The binder, a nanobody, covers a patch of the toxin CcdB from Sphingomonadaceae where largely hydrophobic strands meet loops bearing both acidic and nonpolar side chains. All structures and all gains or losses in binding described here are computed, and none has been checked by experiment.

Target sequence: MARFDVIKTKSDALVVDCQSEFLEYLQTRFVIPLLPPDLEPKIAERLNPVFLIEGQNYVLYPQFSASIAVRELGPPVASLANQHSRIIDALDMLVSGF

Starting nanobody: QVQLVEYGGGSVQAGGYLRLSCVASGSTSGIRIMGWYRQAPGKERELVASISKDGGTNYADSVKGRFTISRDNAKNTVYLQMNSLKPEDTAVYYCAAFSTGGGYGFYWGQGTQVTVSS

A model of the two together, with the target as the first chain:
Amino acid sequence: MARFDVIKTKSDALVVDCQSEFLEYLQTRFVIPLLPPDLEPKIAERLNPVFLIEGQNYVLYPQFSASIAVRELGPPVASLANQHSRIIDALDMLVSGF
Amino acid sequence: QVQLVEYGGGSVQAGGYLRLSCVASGSTSGIRIMGWYRQAPGKERELVASISKDGGTNYADSVKGRFTISRDNAKNTVYLQMNSLKPEDTAVYYCAAFSTGGGYGFYWGQGTQVTVSS
């Protein structure tokens, strides 16, 4: 399991694993959900960026982030490692407000 | 854990109306979004309408002006008022919820059949 992997949880949620490699020994992972478009209004483009995952668009919602148990995570279905800066910028906006 | 049960499906003539309800139970305090999806035979499941915890709503273009989603927070219930029904609205309608609490994820009801005959 690698940082910025896209993973489906046991409860059918699509999430991005954002946990640092330095903390891989923890029994939990910090995840941000990827929701279908139009299910929830976007607040801002920087906070809620859109990603293409296996031909479908999903919106990232850092405001619904959670720490979930590793056992709730399935195998990776995709990776957003090559777009990590967009994910980090969204988290930075949530934390700092800018 | 969240359980969702749909009510109100059935058969109606074109131009008619139905009201669906979805009752949520279990760990409901974490529910952020509830909504209705539908799936016609041979088609993929599609979003019909959604409502957020703060009351914001969204609708598929094909149902705007005809369907209204609403909720009763005291009863943990979401409603879909379906007016001016068309044969194209025939599908199994599923209630869905996204929760950040008590079981992080999406939860689905078993579905209720809506049939609109011409």

Residues are numbered sequentially along each chain, not by an antibody scheme. At the start, the binder's CDR3 lays Phe98, Tyr104 and Phe106 across the strands, CDR1 touches target Leu39, Glu40 and Phe64, and CDR2 hydrogen-bonds to the backbone of target Asp38 and Leu39. Each variant is made from and compared with the parent, the best design so far.

## Variant 1

Problem: What does N58L + G105D + F106G, spanning CDR2 and CDR3, do?

Solution: Predicted binding is reduced. Gly106 keeps a backbone hydrogen bond to target Ser11 but has no ring to cover target Asp12, Leu35 and Leu39. Leu58 cannot form the bond to target Asp38, and the binder shifts. These losses probably outweigh a new bond from Asp105 to target Ser11.

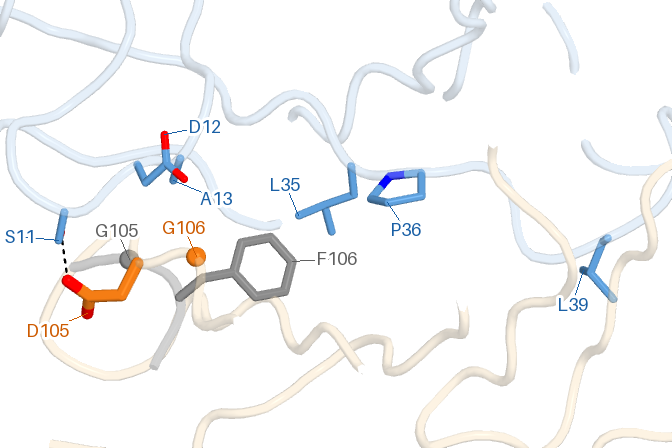
F106G and G105D near target Ser11, Asp12, Leu35 and Leu39, with old side chains gray, new ones orange and target residues blue. The close-ups each come from a single predicted structure, whose polar contacts are dashed; the description keeps to bonds found in a majority of the models.

## Variant 2

Problem: F106Y adds a hydroxyl to a CDR3 ring. What follows?

Solution: This is expected to be a much weaker binder. Phe106 lies against target Asp12, Leu35 and Leu39, but the variant cannot be placed reliably, so no new contacts explain the drop.

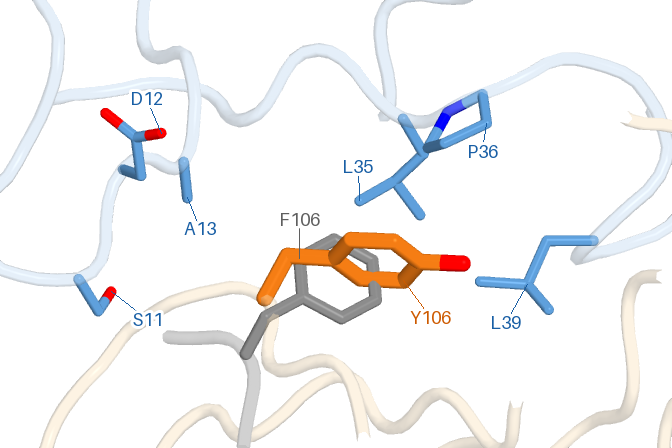
F106Y beside target Asp12, Leu35 and Leu39.

## Variant 3

Problem: How does R32Q + Y104F + F106Y fare?

Solution: Predicted binding is improved, and this becomes the parent. Gln32 touches target Phe64 as arginine did. Phe104 loses the hydroxyl's bond to that residue's backbone, but adds packing with target Ala13 and Val15, and its own backbone bonds to target Thr9 and Glu72. Tyr106 trades target Leu35 for Ala13. Its effect seems to depend on the accompanying edits, and no single edit can take the credit here.

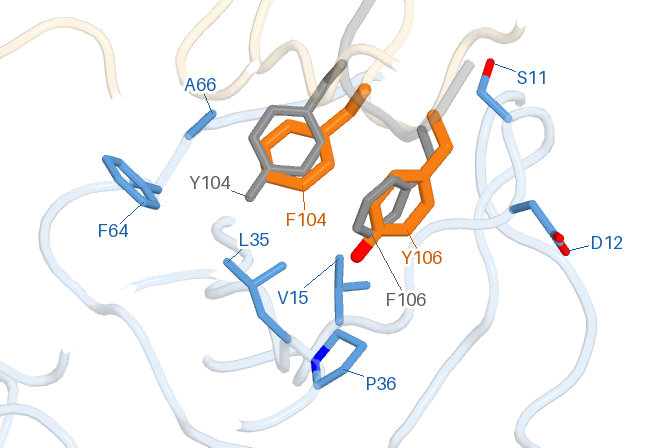
Y104F and F106Y among target Ser11, Asp12, Val15 and Phe64.

## Variant 4

Problem: What comes of three aromatic swaps in CDR3, F98Y + Y106W + Y107F?

Solution: The variant is expected to be a weaker binder. Tyr98 gains target Ala13 but loses Phe64, Trp106 leaves target Asp12 and Ala13, and Phe107 touches target Ser11 without tyrosine's hydrogen bond. Aromatic character alone appears insufficient.

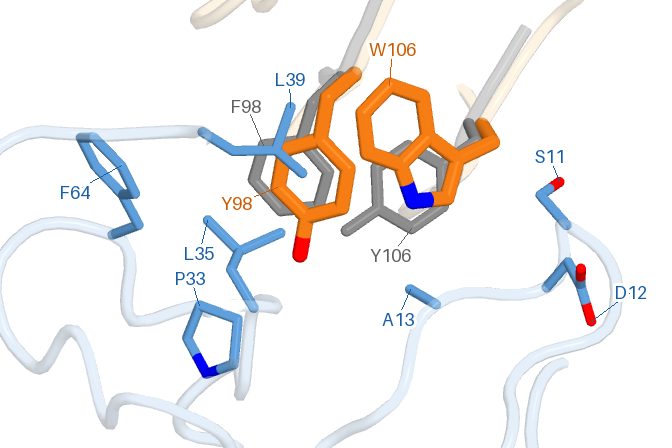
Y106W and F98Y with target Ala13, Pro33, Leu39 and Phe64.

## Variant 5

Problem: Q32P puts proline into CDR1. How does binding respond?

Solution: Predicted binding is sharply reduced. Pro32 still touches target Phe64, but CDR3 loses Thr100's contact with target Phe64, Phe104's bond to target Thr9 and Tyr106's contact with target Asp12. Proline's constrained backbone may distort CDR1 and disturb the neighbouring loop.

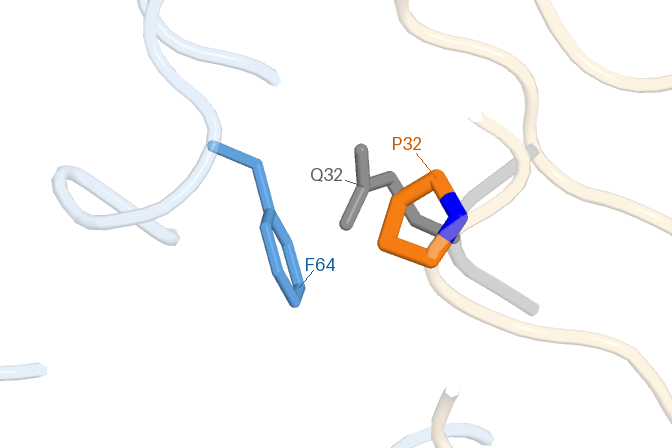
Q32P next to target Phe64.

## Variant 6

Problem: What happens when D54G removes a CDR2 side chain?

Solution: A stronger binder is expected, and the edit is carried forward. Neither residue touches the target consistently, so contacts do not explain the gain. Shedding negative charge might suit the acidic target loop, or glycine might ease the CDR2 turn.

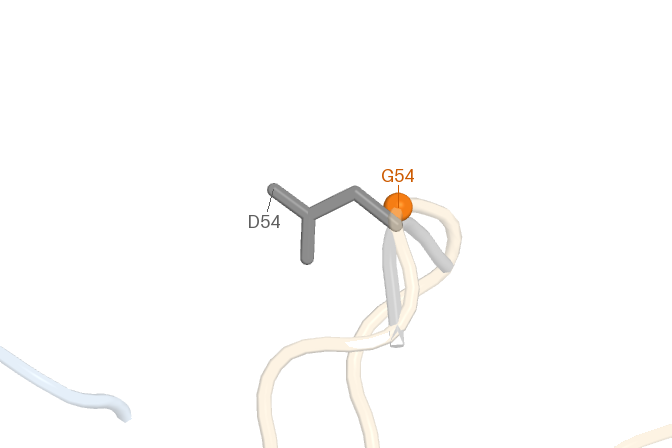
D54G, with no target residue near enough to draw.

## Variant 7

Problem: Y107Q exchanges a CDR3 ring for an amide. With what result?

Solution: Predicted binding is reduced. Tyr107 hydrogen-bonds to target Ser11, whereas Gln107 finds no lasting partner, perhaps for lack of reach. The binder also shifts, gaining contacts along the target loop from Pro36 to Leu39 while its Ile33 leaves target Leu39, Glu40 and Phe64.

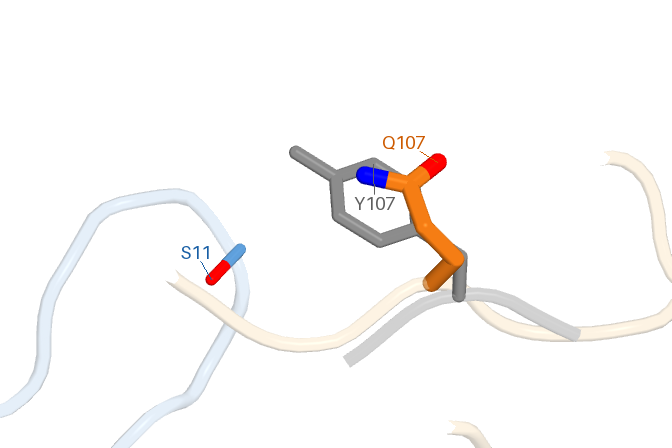
Y107Q beside target Ser11.

## Variant 8

Problem: Y106F restores the starting residue. How does it compare with the parent?

Solution: It is expected to be a weaker binder. The ring regains target Leu35 but loses Asp12. In this background the hydroxyl may suit the polar edge of the site, although the starting design shows the opposite preference.

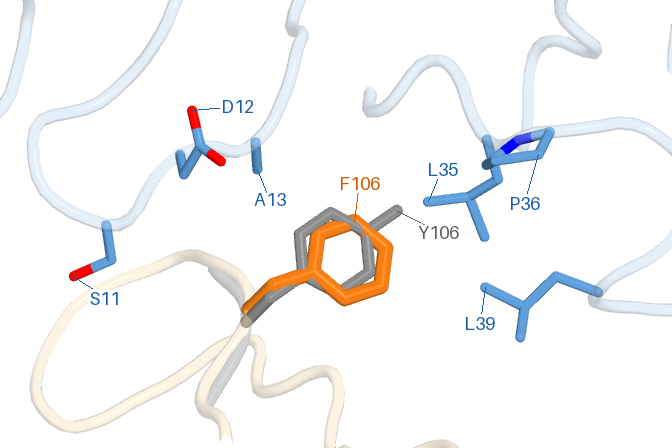
Y106F near target Asp12, Ala13 and Leu35.

## Variant 9

Problem: What is the effect of F104N in CDR3?

Solution: Predicted binding is greatly reduced, and no dependable binding arrangement emerges. Phe104 sits among target Ala13, Val15, Val31, Pro33, Ala66 and Ile68. A small polar amide presumably cannot fill this hydrophobic pocket.

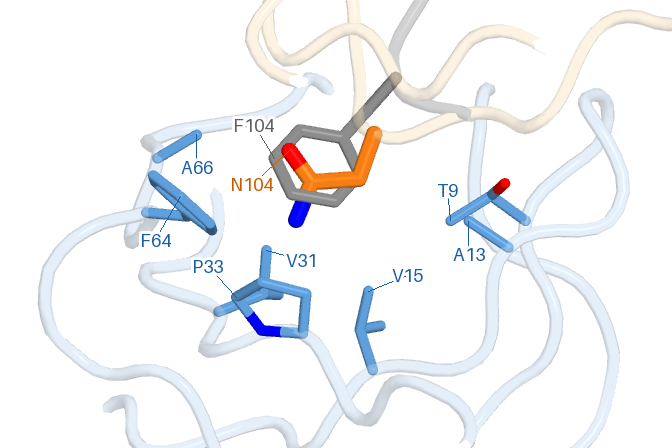
F104N among target Ala13, Val15, Val31, Pro33 and Ala66.

## Variant 10

Problem: I33L swaps one isomer for another in CDR1. What changes?

Solution: A much weaker binder is expected. Ile33 bridges target Leu39, Glu40 and Phe64, while Leu33 meets target Leu35 and Pro36 instead, and binder Phe104 loses target Ala13. Where the side chain branches seems to matter here.

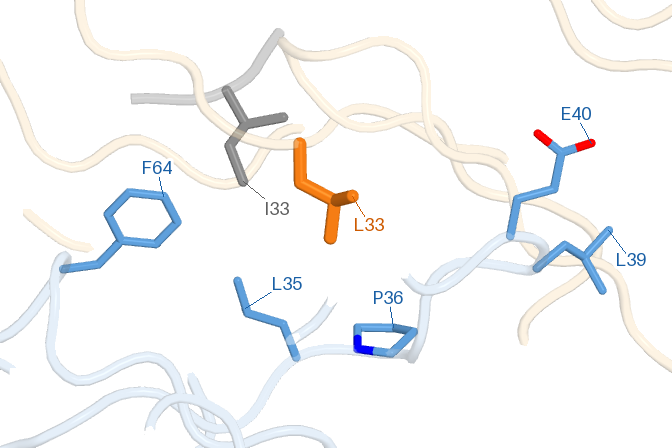
I33L with target Leu35, Pro36, Leu39, Glu40 and Phe64.

## Variant 11

Problem: How does S29F + Q32N + Y106L, in CDR1 and CDR3, perform?

Solution: Predicted binding is greatly reduced, despite some new contacts elsewhere. Position 29 stays off the interface, and Asn32 retains target Phe64. Leu106 gives up target Asp12 and Leu39 and picks up Pro36, making the lost ring a plausible but unproven cause.

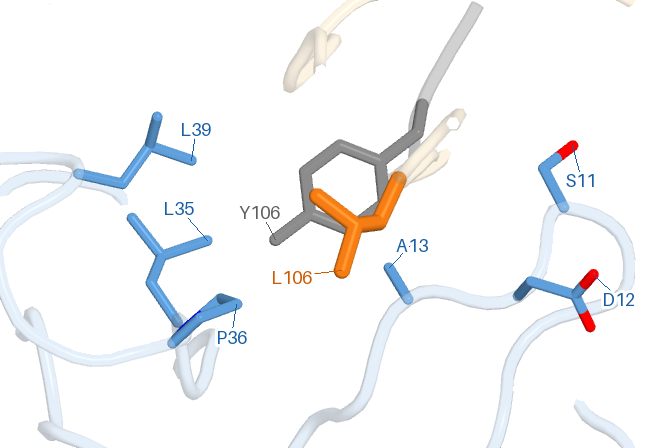
Y106L near target Asp12, Ala13, Pro36 and Leu39.

## Variant 12

Problem: S50F brings an aromatic ring into CDR2. What is the outcome?

Solution: The variant is expected to be a far weaker binder, and its placement is uncertain. Ser50 hydrogen-bonds to the backbone of target Leu39. Phenylalanine cannot make that bond and probably crowds the loop.

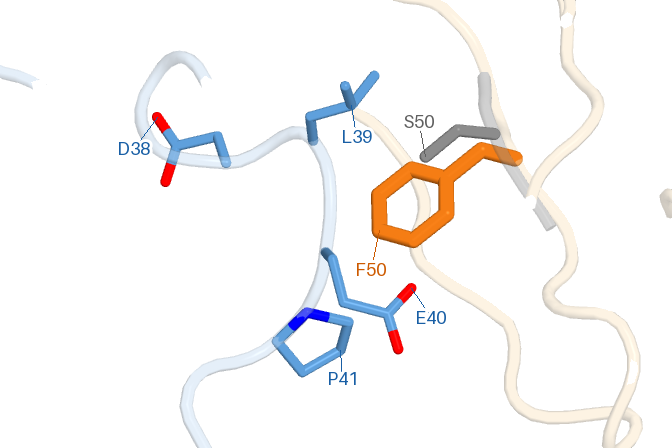
S50F beside target Asp38, Leu39, Glu40 and Pro41.

## Variant 13

Problem: What happens when F104Y brings back the original tyrosine?

Solution: Predicted binding is essentially unchanged, and the parent keeps Phe104. Tyr104 regains the bond to the backbone of target Phe64 and loses target Val31, keeping the other contacts. Either ring appears to serve.

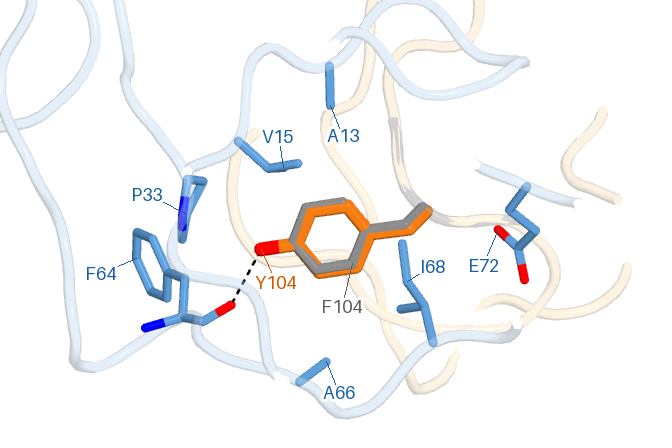
F104Y among target Val15, Pro33, Phe64 and Glu72.

## Variant 14

Problem: F104V + G105I + Y106Q rewrites a stretch of CDR3. How does it fare?

Solution: Predicted binding is sharply reduced. Val104 only grazes the pocket, Ile105 merely brushes target Ser11, and Gln106 loses target Asp12 and Leu39. The binder shifts, plausibly because two anchoring rings are gone.

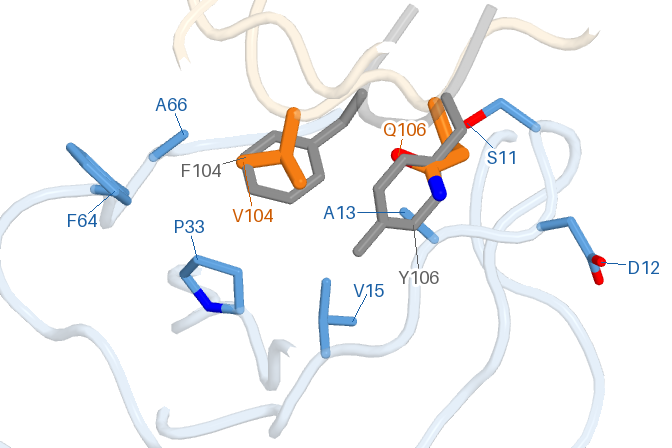
F104V and Y106Q with target Ser11, Asp12, Val15 and Pro33.

## Variant 15

Problem: G102P puts proline into CDR3. What follows?

Solution: This is expected to be a stronger binder and becomes the parent. Gly102 has no lasting contact, and Pro102 only skims target Glu72. However, the backbone of binder Gly103 now bonds to that glutamate, while Phe104 loses target Val31. Proline may hold the loop in a shape suited to binding.

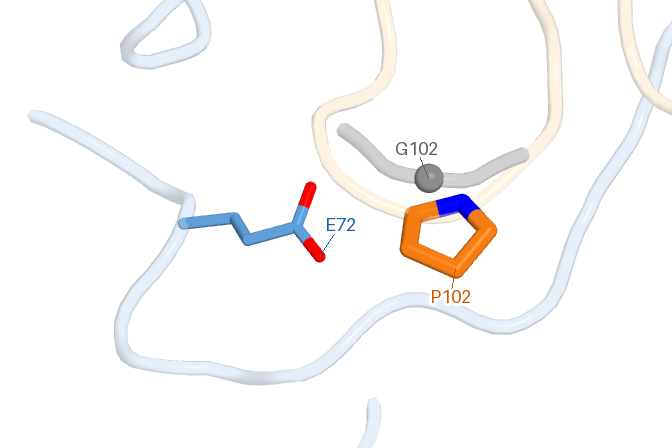
G102P near target Glu72.

## Variant 16

Problem: What does Q32W + I33K + Y106N do?

Solution: Predicted binding is greatly reduced, with no trustworthy model of the complex. In the parent, these positions together cover target Asp12, Ala13, Leu39, Glu40 and Phe64. Added bulk, a charge beside nonpolar residues and a missing ring could each contribute.

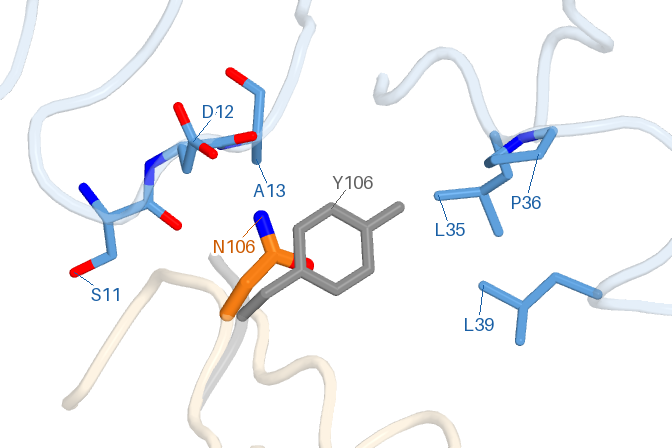
Y106N, laid onto the parent's pose, near target Asp12, Ala13 and Leu39.

## Variant 17

Problem: Y107H gives CDR3 a different polar ring. How does it compare?

Solution: A weaker binder is expected. Like glutamine, His107 loses the bond to target Ser11, suggesting that tyrosine's length matters. Binder Phe104 switches a backbone bond from target Thr9 to Ser11, Gly103 loses target Glu72, and Phe98 leaves target Phe64.

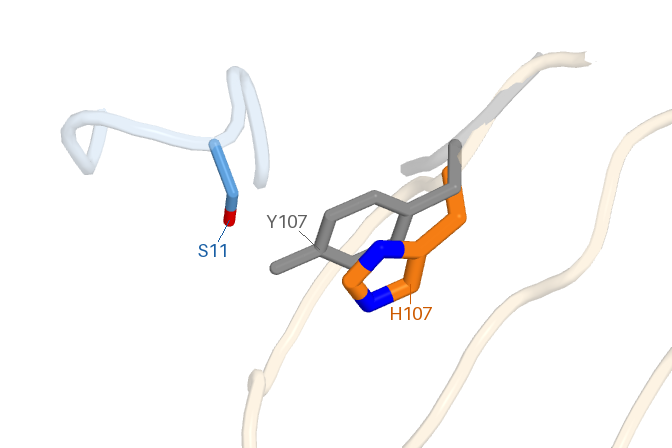
Y107H beside target Ser11.

## The resulting design

The best design is variant 15, carrying R32Q + D54G + G102P + Y104F + F106Y. It is expected to be a much stronger binder than the start, and its interface is modelled with confidence.

Final sequence: QVQLVEYGGGSVQAGGYLRLSCVASGSTSGIQIMGWYRQAPGKERELVASISKGGGTNYADSVKGRFTISRDNAKNTVYLQMNSLKPEDTAVYYCAAFSTGPGFGYYWGQGTQVTVSS

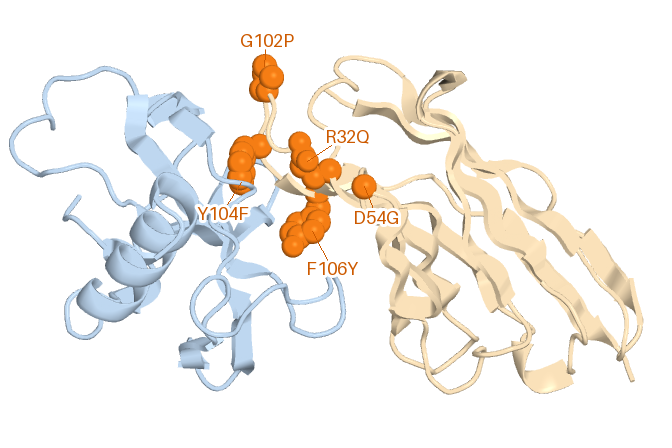
The final complex, with the target pale blue, the binder pale orange and side chains that differ from the start as orange spheres.

The predictions favor an aromatic CDR3. Binder position 104 takes phenylalanine or tyrosine in the hydrophobic pocket, Phe98 covers target Pro33, Leu35 and Phe64, and Tyr107 reaches target Ser11. At binder position 106, tyrosine is preferred in the later backgrounds and phenylalanine in the starting one.

Against the target loop around Leu39, they favor the binder's branched Ile33 and small, hydrogen-bonding Ser50, with Asn58 supplying another bond to the backbone. Binder Gly54 and Pro102 help with little or no direct contact. On the binder, the predictions argue against small or non-aromatic replacements at 104 and 106, bulk at 50, leucine at 33, proline at 32 and loss of the hydroxyl at 107.